The nanobody covered a surface formed by two helices and a neighbouring strand of its target, a stress-response A/B barrel domain-containing protein from Actinomycetes. The helices presented aromatic side chains among charged and small ones, while the strand offered backbone groups for hydrogen bonding. All structures and binding effects described here were computed, not measured.

Target sequence: MITHIALFKLKDGIERSSPSVVEAEKFARAVGSHVPELVDWRVGWNMVDRDISYDFAVIGVLPDLAALEKYQANAFHQESVQKWREISDWVVADLEDS

Starting nanobody, numbered sequentially along its chain: QVQLVESGGGVVQPGRSLRLSCAASGSTDSIDAVGWYRQAPGKQRELVASIIIGIDYINYADSVKGRFTISRDNSKNTMYLQMNSLKPEDTAVYYCYATVLENTSSRPNYIRTYWGQGTQVTVSS

A model of the two together, with the target as the first chain:
């Protein structure tokens, strides 16, 4: 099992309430049902504000590296990534679960 | 909680049409997205069509574009899949689904998927 984590920070001047962010969040939520390889999908906004905090997170569980590659190549997921690219910067981590 | 009931499956000849329905009940105001998956014997399930609620977005698998149409009647909490020009390759169990952002003490901020029981579509001569 692989746990995929992405942390997003909104670009300067972009508010969480803006139409582009509302749309990007809806796409991020829908990734869970549009990528059949995902075992679990979790999304959420940061609730604790620290200098090192990011604004939004997604967490996905995938069975193996082949599934991760299909997730990365998935057309709906790539569309969601383009929405997020316009409004944010992000970092990723992929953890191997036992 | 969301409950989903499919109807409209059956056996048809190639080139014919079927219309699937999926009625939703329960906590339907919290639904984020709806759609259809299908699974043929010995194959992985695949997304057929979907609607993201709250934005103008409808998605279709390449294999069904131009032949299938998803729609939703919000007043009846029902979605439909109109399947035209059916092919033997469309033979599968069709599952409707709905997604909800759930936030419980044991599983905060999870996207939960609710499934119907499935309806069989068989396309054969």

In the starting model, the binder's CDR2 loop lay against target Phe27, Ala30, His34 and Phe76, and CDR3 ran alongside the target strand from Asp40 to Val43. Each design was made from the current lead, initially this nanobody, and compared with it.

## Design 1: T99K+L101V

In CDR3, Thr99 had grazed target Ser33, and Leu101 had rested against target Arg29. Together the edits were predicted to impair binding severely, and no reliable pose emerged. Lysine may have crowded the interface, or valine may have been too short, but the effects could not be separated.

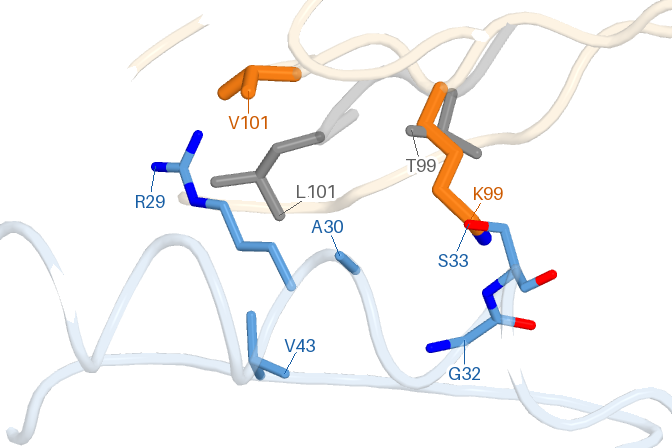
T99K+L101V laid onto the earlier pose near target Arg29 and Ser33, with old side chains gray, new ones orange and target residues blue. Here and below, any dashes link polar atoms that lie close in one sampled model; the discussion ignores those that don't recur across predictions.

## Design 2: P108L

The backbone of CDR3 Pro108 had hydrogen-bonded to target Arg42. With leucine there, the nanobody was predicted to bind more weakly. Leucine contacted target Arg42 and Val43, but the hydrogen bond disappeared. Binder Arg107 exchanged its salt bridge to target Asp40 for contact with target Met47, and binder Ile55 left target Glu23. Proline's rigidity probably helped shape the loop.

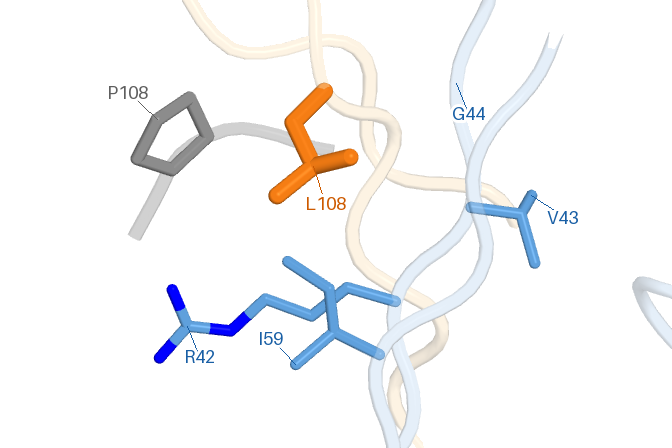
P108L beside target Arg42 and Val43, with the old binder laid onto the new pose.

## Design 3: I52Y+R107K

Ile52 in CDR2 had nestled among target Lys26, Phe27, Ala30 and Phe76, while Arg107 in CDR3 had paired with target Asp40. Predicted binding was far weaker, and the complex could not be modelled with confidence. Tyrosine may have been too bulky, although this design alone could not implicate either edit.

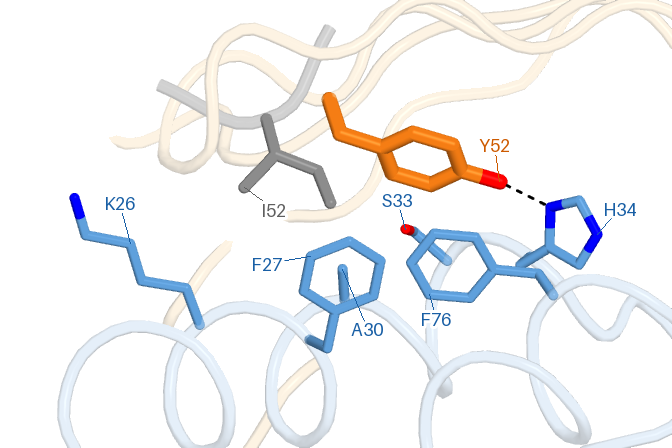
I52Y among target Lys26, Phe27, Ala30 and Phe76.

## Design 4: I52S

Small, polar serine replaced binder Ile52 against the same helical patch. This single edit was predicted to impair binding greatly and left the pose uncertain. Serine presumably could not cover the nonpolar surface around target Phe27 and Phe76.

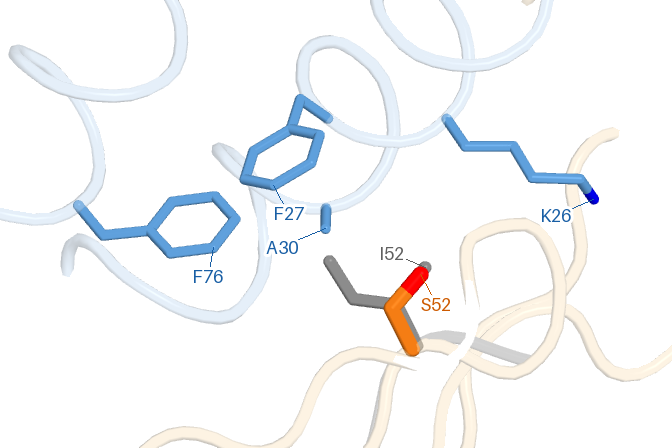
I52S laid onto the earlier pose near target Phe27, Ala30 and Phe76.

## Design 5: I55P+N109D

CDR2 Ile55 had contacted target Glu23, Lys26 and Phe27, and CDR3 Asn109 had shared a backbone hydrogen bond with target Val43. The design was predicted to bind much more weakly, with no dependable placement. Proline might have distorted CDR2, or the new negative charge might have been poorly accommodated beside the strand.

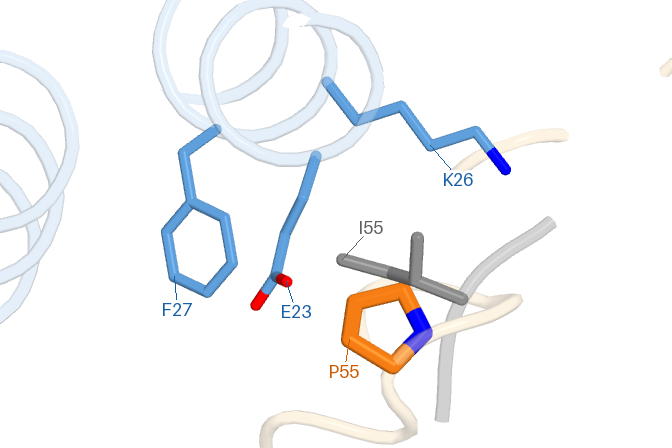
I55P beside target Glu23, Lys26 and Phe27.

## Design 6: R107K

Binder Arg107, the salt-bridge partner of target Asp40, was now edited alone. Predicted binding was essentially unchanged, although lysine only brushed that aspartate. The bridge therefore seemed dispensable, which pointed to I52Y as the likely problem in design 3.

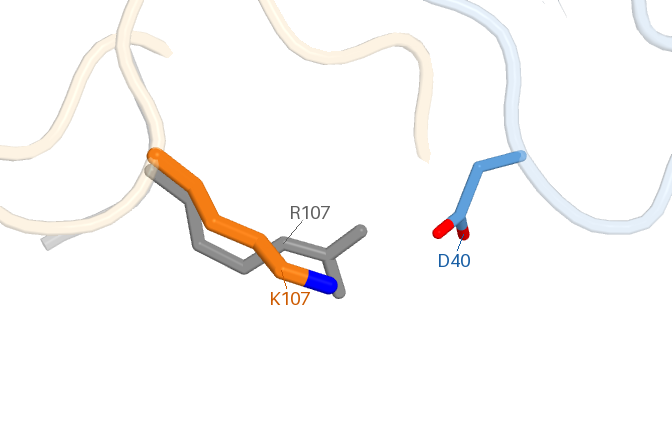
R107K near target Asp40.

## Design 7: I52W

Tryptophan put a large ring system where binder Ile52 had met target Ala30 and both phenylalanines. A large loss of binding was predicted, and no trustworthy pose was found. Taken with serine and tyrosine, this suggested that the site needed a nonpolar side chain of moderate size.

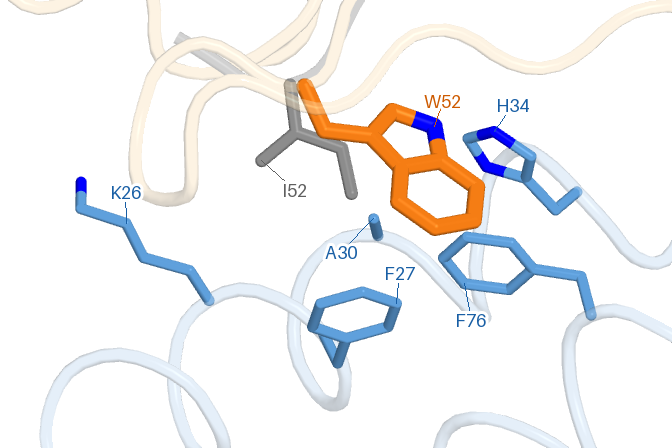
I52W laid onto the earlier pose among target Phe27, Ala30, His34 and Phe76.

## Design 8: Y57D+N109D

CDR2 Tyr57 had lain against target Phe27, Phe76 and Glu79, hydrogen-bonding to the last, while binder Asn109 had paired with the backbone of target Val43. The two aspartates were predicted to impair binding sharply, leaving the contacts unresolved. Repulsion between binder Asp57 and target Glu79 was plausible, but N109D, shared with design 5 and never tested alone, could also have been responsible.

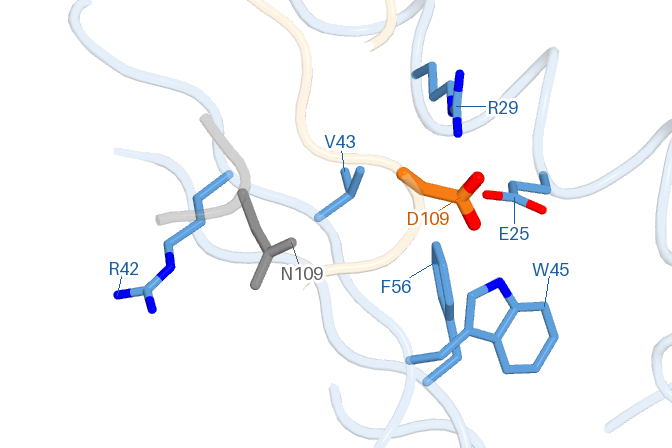
N109D laid onto the earlier pose near target Glu25, Arg29 and Val43.

## Design 9: T99S

This edit removed a methyl group from binder Thr99, at the fringe of target Ser33. It was predicted to improve binding, and the design became the current lead. Serine made the same marginal contact, so the contacts did not explain the gain.

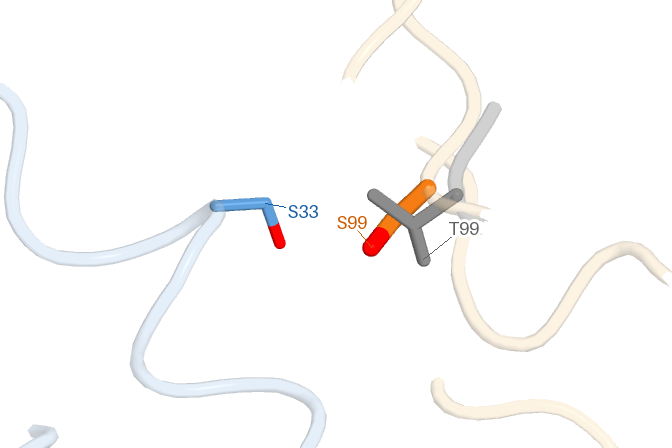
T99S near target Ser33.

## Design 10: L101Y

In the current lead, binder Leu101 only skimmed target Arg29 and Val43. The tyrosine variant was predicted to bind more tightly and was carried forward with T99S. The new side chain settled against target Arg29, probably because a flat ring offered more surface to the long arginine.

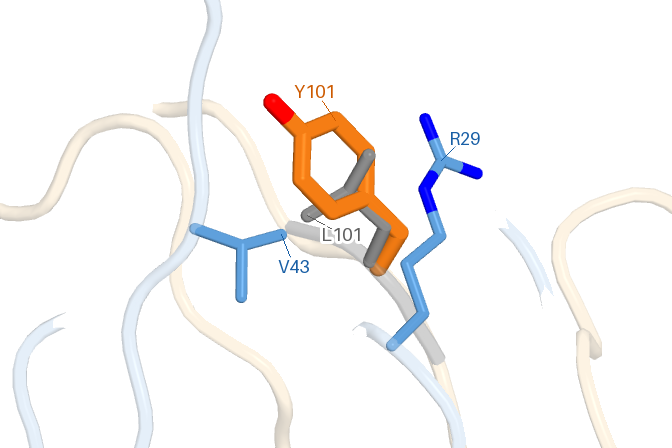
L101Y beside target Arg29 and Val43.

## Design 11: D56N+I111D

CDR2 Asp56 had made no consistent target contact, whereas CDR3 Ile111 had pressed against target Arg29 and Trp41 and paired with the latter's backbone. Much weaker binding was predicted. Binder Asn56 remained uninvolved, and Asp111 kept the backbone bond and arginine contact but lost the tryptophan packing. The salt bridge from binder Asp32 to target Arg29 also vanished. Lost nonpolar contact at position 111 was the likelier cause, though it was not isolated.

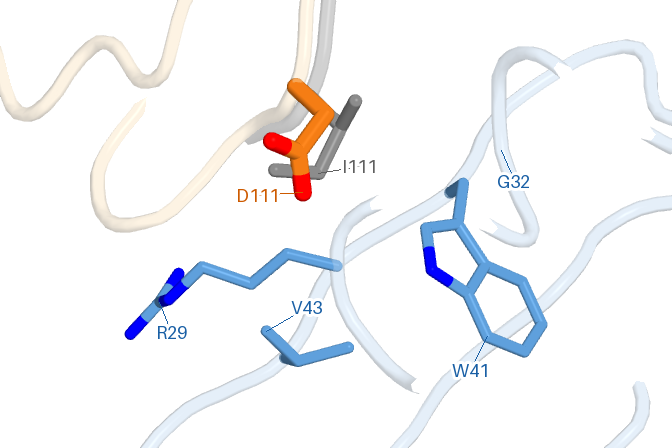
I111D beside target Arg29 and Trp41.

## Design 12: Y110W

Tyr110 in CDR3 had spanned target Asp40 and Arg42. Tryptophan was predicted to bind about equally well and was not retained. It kept only the arginine contact, suggesting that either aromatic ring could serve there.

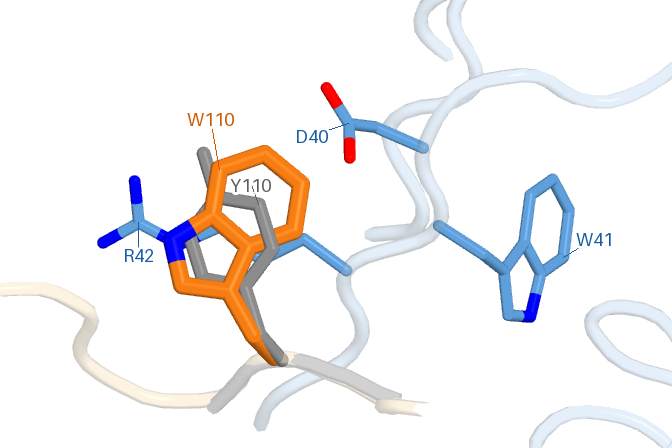
Y110W near target Asp40 and Arg42.

## Design 13: Y57K

Lysine replaced binder Tyr57 against target Phe27, Phe76 and Glu79. The edit was predicted to leave binding much the same, so the current lead stood. Lysine still touched target Phe27 and formed a salt bridge with Glu79. Elsewhere, binder Asp32 paired with target Lys26 and binder Asn59 reached target Phe76, while binder Ile52 lost target Phe27. Charge pairing may have offset the lost aromatic packing.

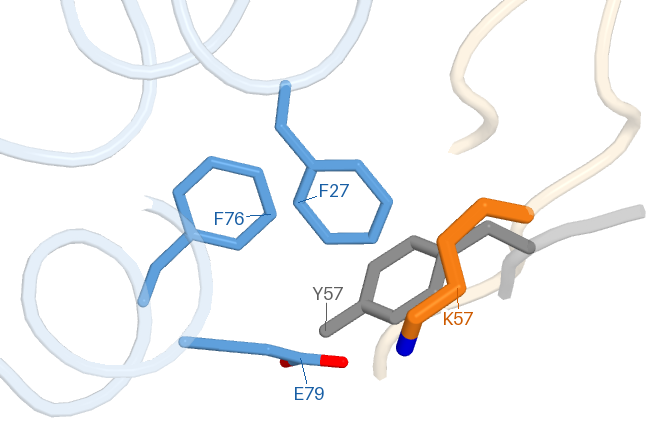
Y57K beside target Phe27, Phe76 and Glu79.

## Design 14: A33V+T113I

Binder Ala33 in CDR1 had scarcely reached target Ser33, and CDR3 Thr113 had just grazed target Gly32 and Ser33. The pair was predicted to improve binding greatly, and both edits joined the current lead. Valine now rested on target Ala30 and isoleucine on target Ser33, which also gained a hydrogen bond with binder Tyr97. The added nonpolar bulk probably filled gaps over the helix, although neither edit could be credited individually.

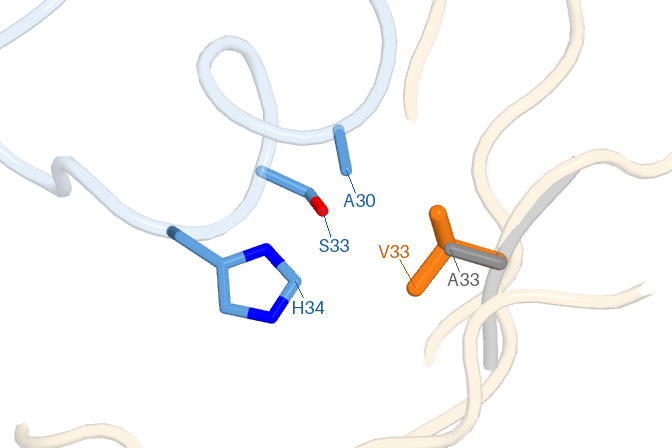
A33V near target Ala30, Ser33 and His34.

## Design 15: I111N

Neutral, polar asparagine replaced binder Ile111 beside target Arg29 and Trp41. This nanobody was predicted to bind far more weakly. Asparagine hardly touched either residue, and the backbone hydrogen bond was gone. Binder Asp32 lost its bridge to target Arg29, and binder Tyr101 lost the packing and hydrogen bond it had by then acquired with target Val43. Alongside I111D, this suggested a need for nonpolar packing, beyond simply avoiding charge.

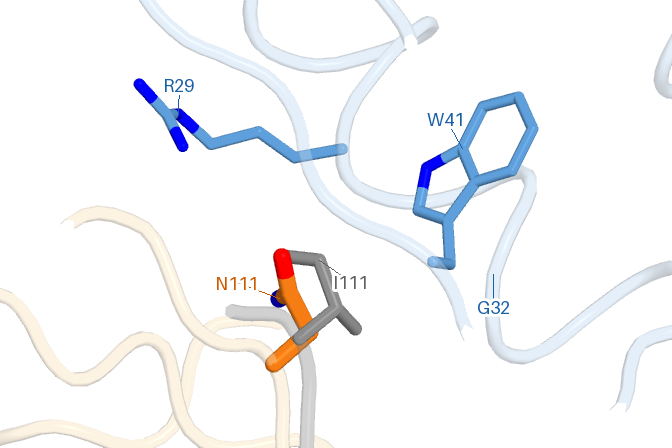
I111N near target Arg29, Gly32 and Trp41.

## Design 16: S50Q

Ser50 in CDR2 had touched and hydrogen-bonded to target His34. Glutamine was predicted to impair binding markedly, although both interactions survived. Binder Asp32 and Ile55 gained contacts with target Lys26 and Glu23, respectively, but framework Tyr37 lost target Pro36 and binder Tyr97 lost its hydrogen bond to target Ser33. The longer side chain may have shifted the nanobody across the helix.

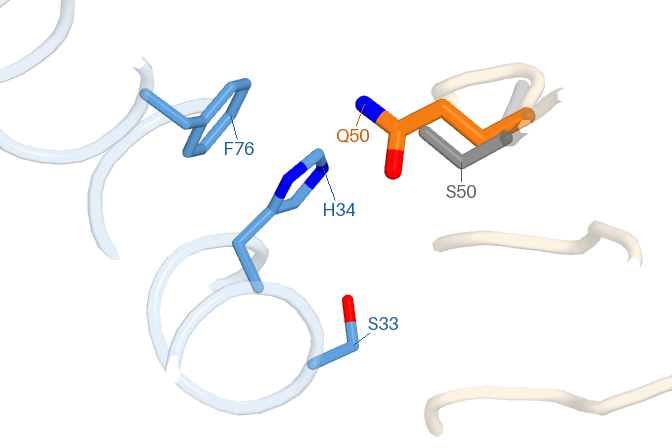
S50Q beside target Ser33, His34 and Phe76.

## The resulting interface

The best design overall was design 14, which carried A33V+T99S+L101Y+T113I and was predicted to bind far more tightly than the starting nanobody, with a confidently modelled interface.

Final sequence: QVQLVESGGGVVQPGRSLRLSCAASGSTDSIDVVGWYRQAPGKQRELVASIIIGIDYINYADSVKGRFTISRDNSKNTMYLQMNSLKPEDTAVYYCYASVYENTSSRPNYIRIYWGQGTQVTVSS

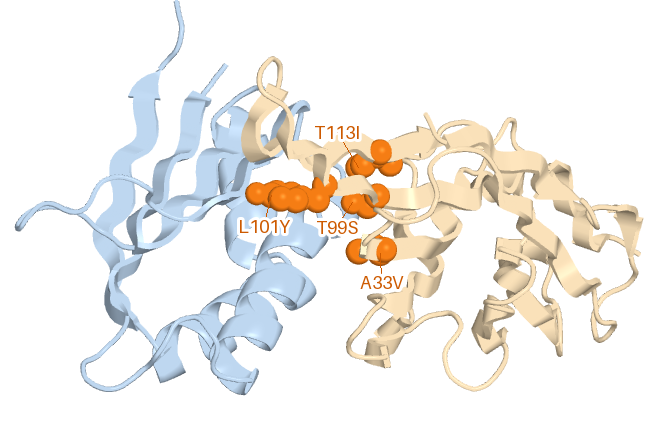
The final complex, with the target pale blue, the binder pale orange and the side chains changed by A33V+T99S+L101Y+T113I as orange spheres.

The predictions favored two isoleucine anchors on the binder: Ile52 against target Phe27, Ala30 and Phe76, and Ile111 against target Arg29 and Trp41, within a CDR3 stretch paired to the target's strand. Around them, they favored binder Val33 and Ile113 together over the helix, Tyr101 against target Arg29, and small serines at binder positions 50 and 99. The binder tolerated lysine at 57 or 107 and tryptophan at 110 without predicted gain.

The predictions argued against small polar or bulky aromatic residues at binder position 52, polar residues at 111, glutamine at 50 and leucine in place of Pro108. T99K+L101V, I55P+N109D and Y57D+N109D were disfavored as pairs. Overall, they favored keeping the anchors and backbone pairing intact while adding nonpolar or aromatic surface where contact was loose.